Fitting a minibinder to a bacterial histidine kinase

An oily patch with charges around its rim poses two problems for a binder. It has to cover the nonpolar side chains closely enough to displace water, and it has to do so without stranding the charged groups next door. The site here, on a bacterial histidine kinase or a portion of one, was such a patch.

The target sequence: MSKKIFTTQEVAQLLSCDLTTVIKWVNAGKLNAYKTPGGHRRIEKHDLVKFISQYDMPMPEKLREVNRVLIVDDDPLFVEMAAAILGKVENISIDSAKEGFEAGEKVISFRPHVVILDMKLPGIDGFEVCRRIKDREETAGVKVIAVTAYGTPDDKKRILECGADHYFQKPVKAEQLLNTVQKLLP

The starting binder, 70 residues long: MRPLSPESERAVAALKEEFLAFARENLPPSARPDAEEYFEMLYDAFRGDFPRFLRMYEELARRFLEEFRR

Every structure and outcome below was computed rather than measured, so the effects are plausible but untested predictions.

The target offered L77, F78, M81, A84, I85 and A174 on helices and P171 on a loop, bordered by the acidic D75 and E80 and the basic K88. The binder met this surface mainly with its second and third helices. Each mutant was compared with the parent sequence, meaning the best design up to that point. All substitutions were in the binder, and any residue numbered above 70 belongs to the target.

The first mutant combined R52->Y and L60->E, which the model found very harmful to binding. In the parent's third helix, R52 formed a salt bridge with the target's E80, and L60 rested against L77. The mutant could not be placed reliably, so its contacts are unknown. Tyrosine cannot supply the positive charge, and glutamate would bring a negative one to a nonpolar contact near the target's acids. Either could have done the damage.

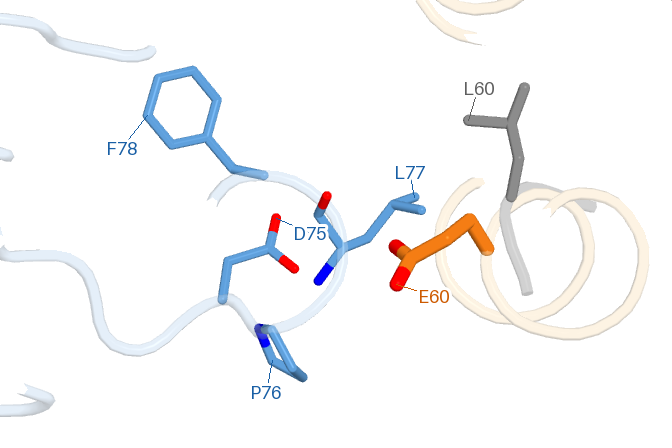
L60->E laid onto the parent's pose near the target's D75, P76, L77 and F78, with the old side chain gray, the new one orange and target residues blue. Throughout, dashed lines are the polar contacts of just the one model drawn; the text follows the consensus of the predictions, so the two can differ.

By the model's reckoning, the E37->Q and F46->Q mutant was a far weaker binder than the parent sequence. On the second helix, E37 had touched the target's P171, while F46 lay across E80, M81 and A84. No dependable binding arrangement emerged afterward. Trading an aromatic ring for a polar amide over that surface seems the likelier culprit, though the two substitutions were not separated.

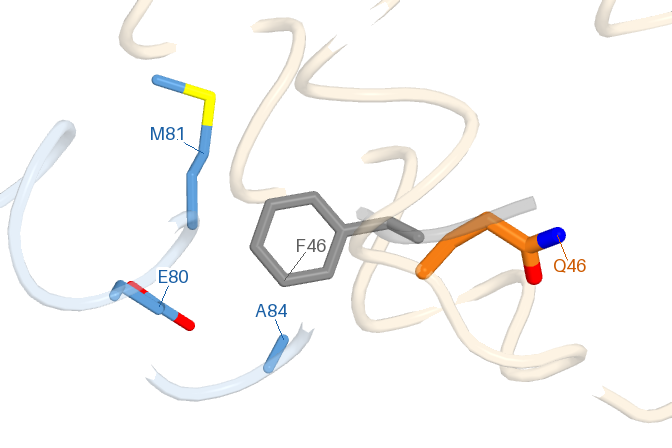
F46->Q beside the target's E80, M81 and A84.

Next came L4->F with E59->R, and predicted binding was stronger. Position 4, in the opening loop, had no lasting contact with the target as either residue. On the third helix, E59 had only grazed the target's L77, whereas R59 made a salt bridge with E80. Replacing a like charge with an opposite one is an appealing explanation, although a contribution from F4 cannot be excluded. Both substitutions entered the parent sequence.

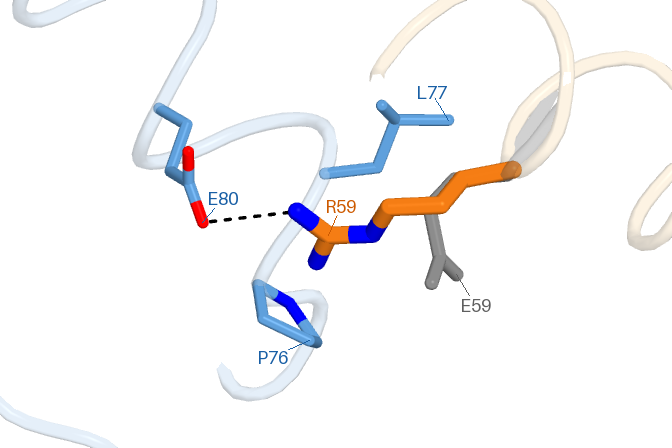
E59->R beside the target's P76, L77 and E80.

For L42->Q with R47->E, the computed verdict was strongly unfavorable. L42, on the second helix, had leaned on the target's M81, and R47 sat in a loop without a regular partner on the target. The model could not settle on a bound position for this mutant. A polar amide may have been poorly tolerated beside the methionine, or the charge reversal may have made the binder less suited to an acidic site.

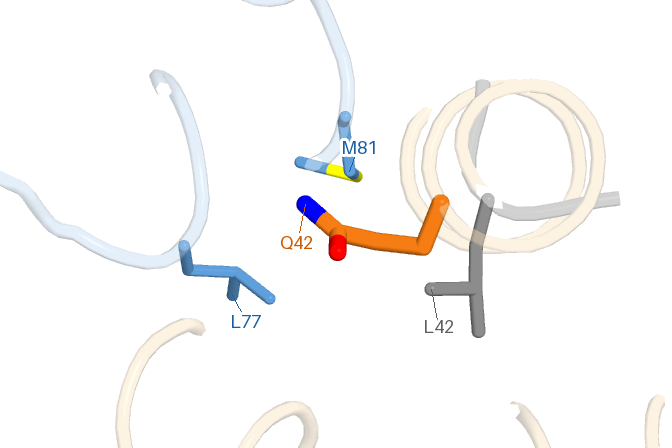
L42->Q laid onto the parent's pose near the target's L77 and M81.

Once A45->E and R52->V were made, the modelled interaction was severely undermined. A45, on the second helix, had nestled against the target's M81 and I85, with its backbone hydrogen-bonded to K88. Glutamate would push a larger, charged group into that nonpolar spot, while valine at 52 could not maintain the salt bridge to E80. With no trustworthy complex to inspect, both remain suspects.

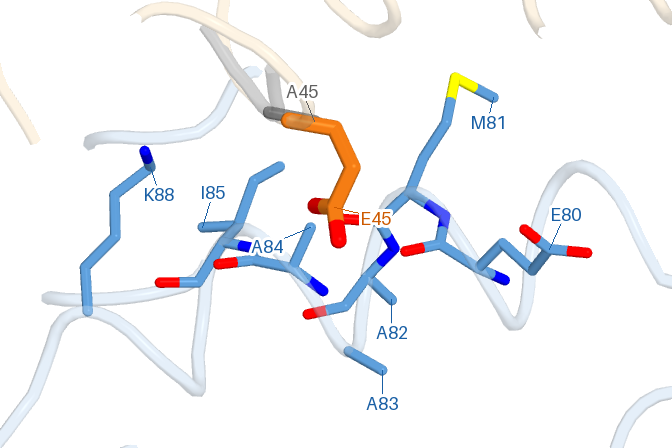
A45->E laid onto the parent's pose near the target's E80, M81, A82, A83, A84, I85 and K88.

The prediction for E37->F with Y38->S was that binding weakened. F37 kept the contact that glutamate had made with the target's P171. Its neighbor Y38 had spanned M81 and P171, but serine only brushed M81, and the salt bridge from R52 to E80 also disappeared. Aromatic rings sit well against both methionine and proline, so the lost tyrosine was plausibly the cost, and a new ring next door did not make up for it.

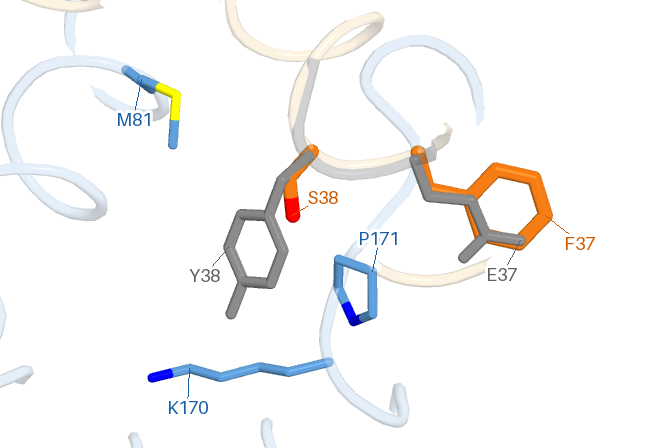
Y38->S and E37->F beside the target's M81, K170 and P171.

L42->A, made alone, was predicted to benefit binding. Alanine scarcely reached the target's M81, which leucine had pressed against, but other residues gained: the binder's M41 met V172, M56 met M81, and R59 met L77. The smaller side chain may have let the helices settle closer. This also suggests that the earlier mutant containing Q42 suffered from something other than losing leucine, perhaps glutamine's polarity or the accompanying E47. A42 was carried forward.

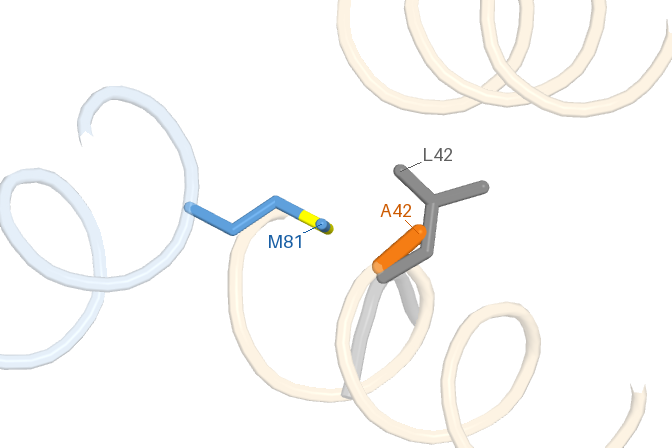
L42->A beside the target's M81.

The model judged the E17->R and E37->R mutant a stronger binder than the parent sequence. Position 17, on the first helix, stayed clear of the target. R37 touched the target's P171 as glutamate had, and the binder's M41 gained a contact with that proline too. Neither arginine formed a salt bridge with the target, so the contacts explain little, though a more positive binder might suit the site's acids. Both substitutions were kept.

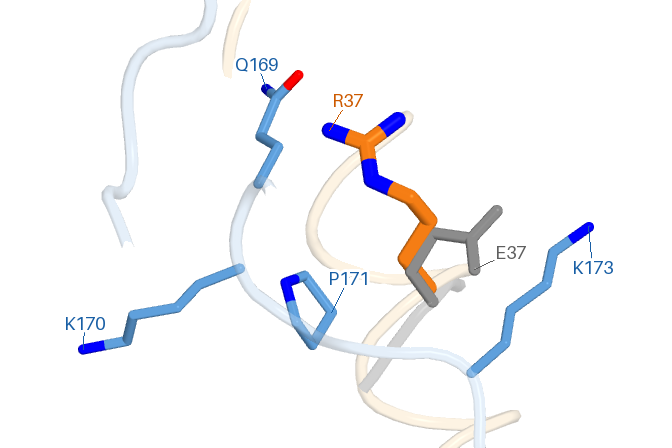
E37->R beside the target's Q169, K170, P171 and K173.

With R59->Y and R63->F, expected binding was much weaker than the parent's. Both arginines, on the third helix, had done two jobs. They lay against the target's L77, while their charged tips paired with acids, R59 with E80 and R63 with D75. Aromatic rings might cover a leucine, but they cannot form those salt bridges. That probably mattered, although the model found no convincing placement in which to check.

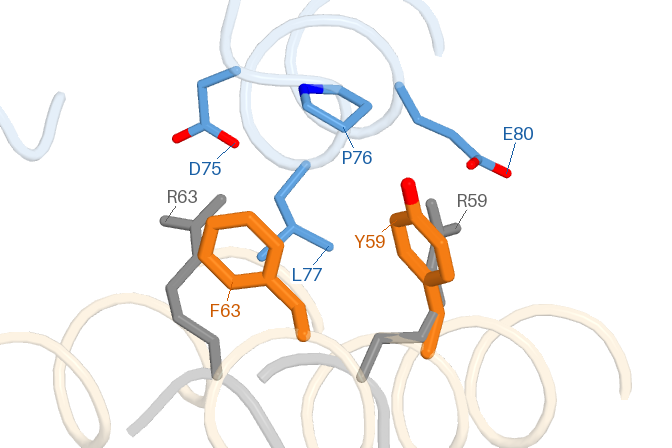
R59->Y and R63->F beside the target's D75, P76, L77 and E80.

For R37->M with D44->Y, the modelled verdict was unfavorable. M37 reached the target's K170 and V172 as well as P171. On the same helix, D44 had touched A174 and hydrogen-bonded to K88 through its backbone; Y44 lost that bond but spread over I85, A174, E175 and L178. New hydrogen bonds joined the binder's Y38 to D75 and its E40 to the backbone of A174. However, Y38 and M41 both left P171, and M41 also left V172. The gains seem to have come at the expense of a better existing fit.

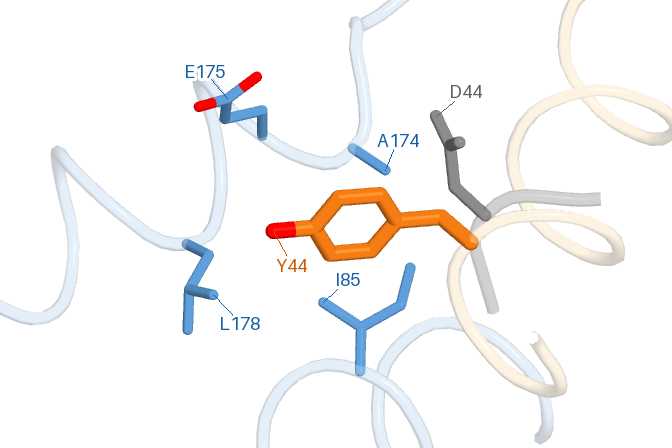
D44->Y beside the target's I85, A174, E175 and L178.

After A45->I and F46->Y, the predicted interaction was badly impaired. Both substitutions added bulk where the second helix met the target's M81, and the bound arrangement became uncertain. Branched isoleucine may not have fitted where alanine approached I85, and tyrosine's hydroxyl may have been unwelcome where phenylalanine lay against E80 and A84.

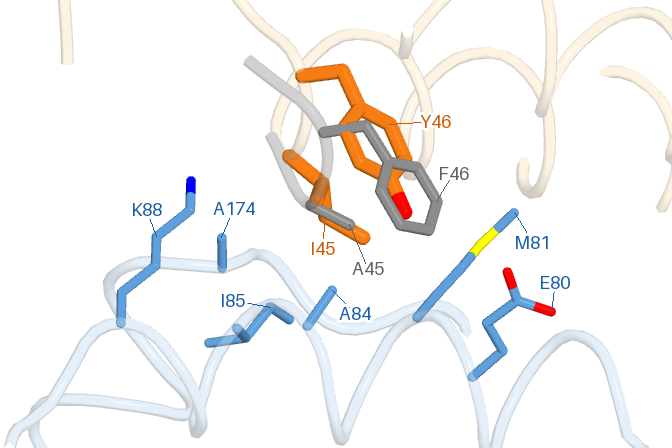
A45->I and F46->Y beside the target's E80, M81, A84, I85, K88 and A174.

The forecast for A45->V with F46->L was a steep loss of binding. Again the model gave no reliable complex. Both replacements were nonpolar, so oiliness alone was evidently not enough over the target's M81, A84 and I85. Valine is wider than alanine and less comfortable in a helix, and leucine lacks phenylalanine's flat face. Shape probably mattered, but neither position was ever changed alone.

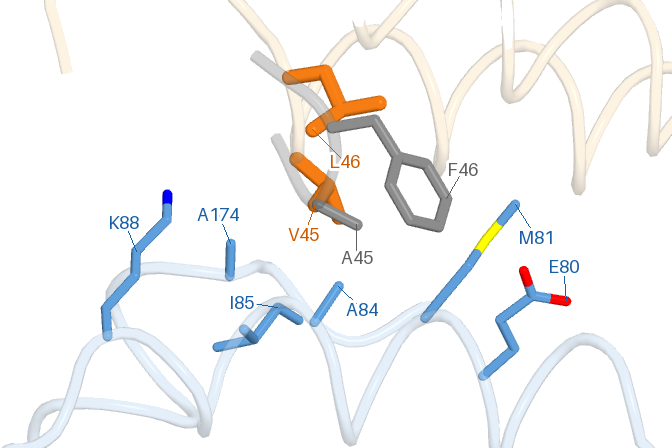
A45->V and F46->L beside the target's E80, M81, A84, I85, K88 and A174.

R63->E, on its own, was harmful to computed binding. Glutamate still touched the target's L77, but the salt bridge to D75 was gone, leaving an acid near an acid. Since the nonpolar contact survived, charge is the natural explanation, and it also fits the earlier mutant that put an uncharged phenylalanine here.

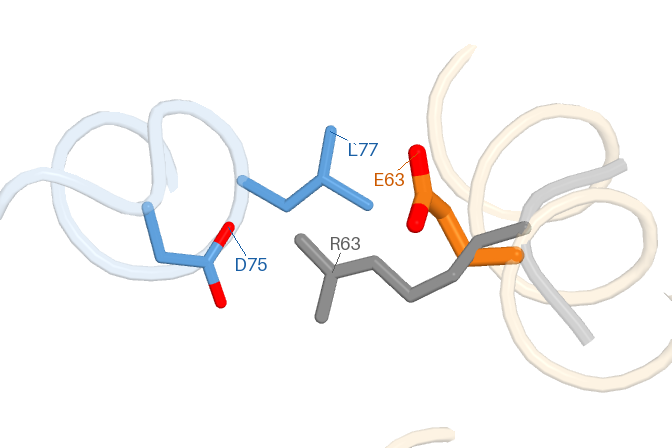
R63->E beside the target's D75 and L77.

By the model's estimate, the R37->G and L65->R mutant bound more strongly than the parent sequence. Glycine hardly met the target's P171, and position 65, on the third helix, had no persistent target contact before or after. The binder's M41 lost its contact with P171, and D44 lost its backbone hydrogen bond to K88. These contacts do not account for the gain, though they show that a side chain at 37 was dispensable. Both substitutions joined the parent sequence.

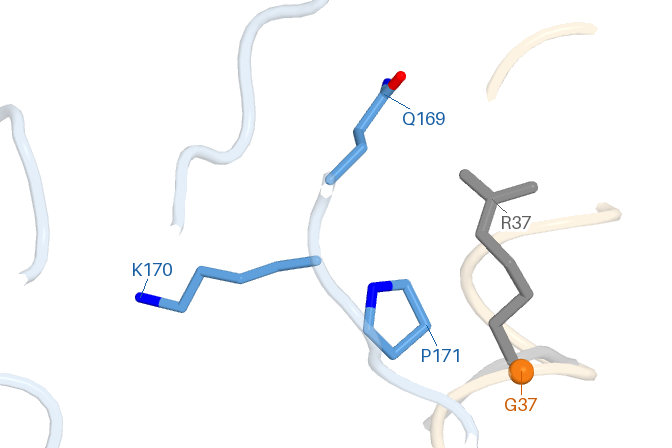
R37->G beside the target's Q169, K170 and P171.

With D44->E, predicted binding was about equal to the parent's. Both acids touched the target's A174, so the extra methylene apparently added nothing useful at this edge of the site. The parent kept D44.

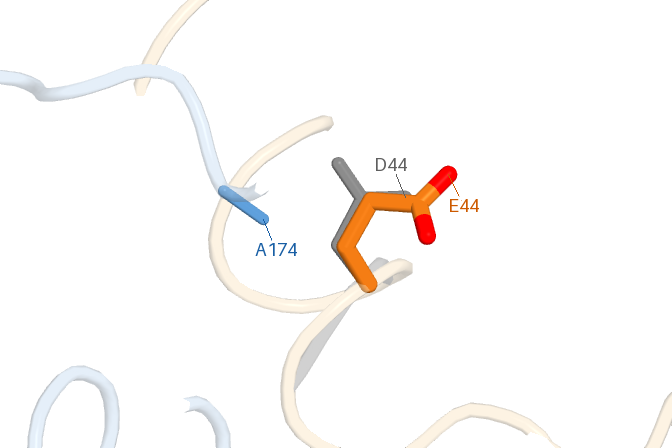
D44->E beside the target's A174.

For S5->T with D44->E, the computed verdict was neutral. Neither serine nor threonine engaged the target from the opening loop, and E44 again took over the contact with A174. Neither of these conservative substitutions was retained.

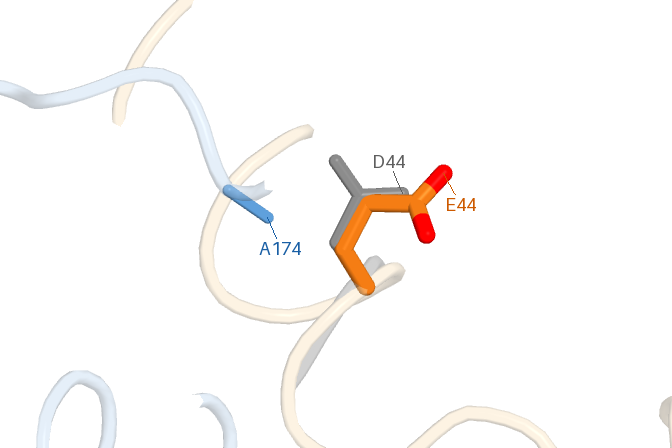
D44->E, from the mutant also carrying S5->T, beside the target's A174.

Once R24->K and D44->E were made, the modelled interaction was essentially preserved. Position 24, on the first helix, kept its positive charge and stayed away from the target, while E44 touched A174 as aspartate had. The parent sequence remained unchanged.

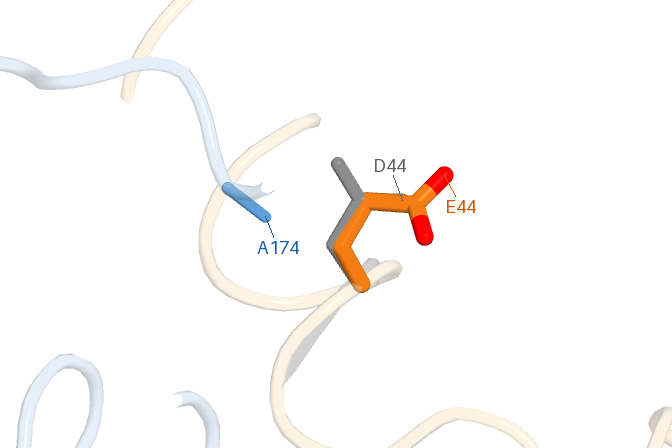
D44->E, from the mutant also carrying R24->K, beside the target's A174.

The best design overall was therefore the one produced by R37->G and L65->R. It differed from the start by L4->F, E17->R, E37->G, L42->A, E59->R and L65->R, and was predicted to bind far better, with a confidently modelled interface.

The final sequence: MRPFSPESERAVAALKREFLAFARENLPPSARPDAEGYFEMAYDAFRGDFPRFLRMYERLARRFREEFRR

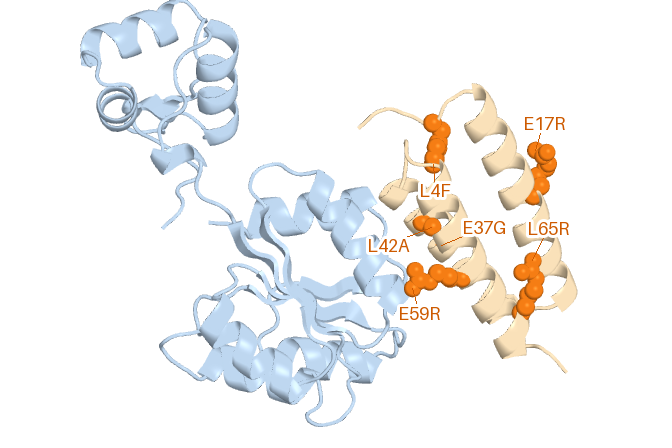
The final complex, with the target pale blue, the binder pale orange and the side chains that differ from the start shown as orange spheres.

For this target, the predictions favor a close nonpolar fit around its M81. On the binder's second helix, that means an aromatic Y38 across M81 and P171, a flexible M41 reaching F78, M81, A82, I85 and V172, a small A45 against M81 and I85 with its backbone bonded to K88, and F46 over E80, M81 and A84. Alanine is preferred to leucine at 42. On the third helix, M56 and L60 cover the target's L77 and M81, while positive side chains meet the acidic rim: R52 and R59 at E80, and R63 at D75. Position 44 accepts either acid, and 37 can be as small as glycine.

The predictions argue against an acid at 63 and, less firmly because the substitutions came in pairs, against removing the other interface arginines, putting polar groups at 42 or 60, shrinking Y38, enlarging A45 or replacing F46. They also give no reason to add contacts at the edge of the site if the existing fit against the target's P171 and V172 is the price.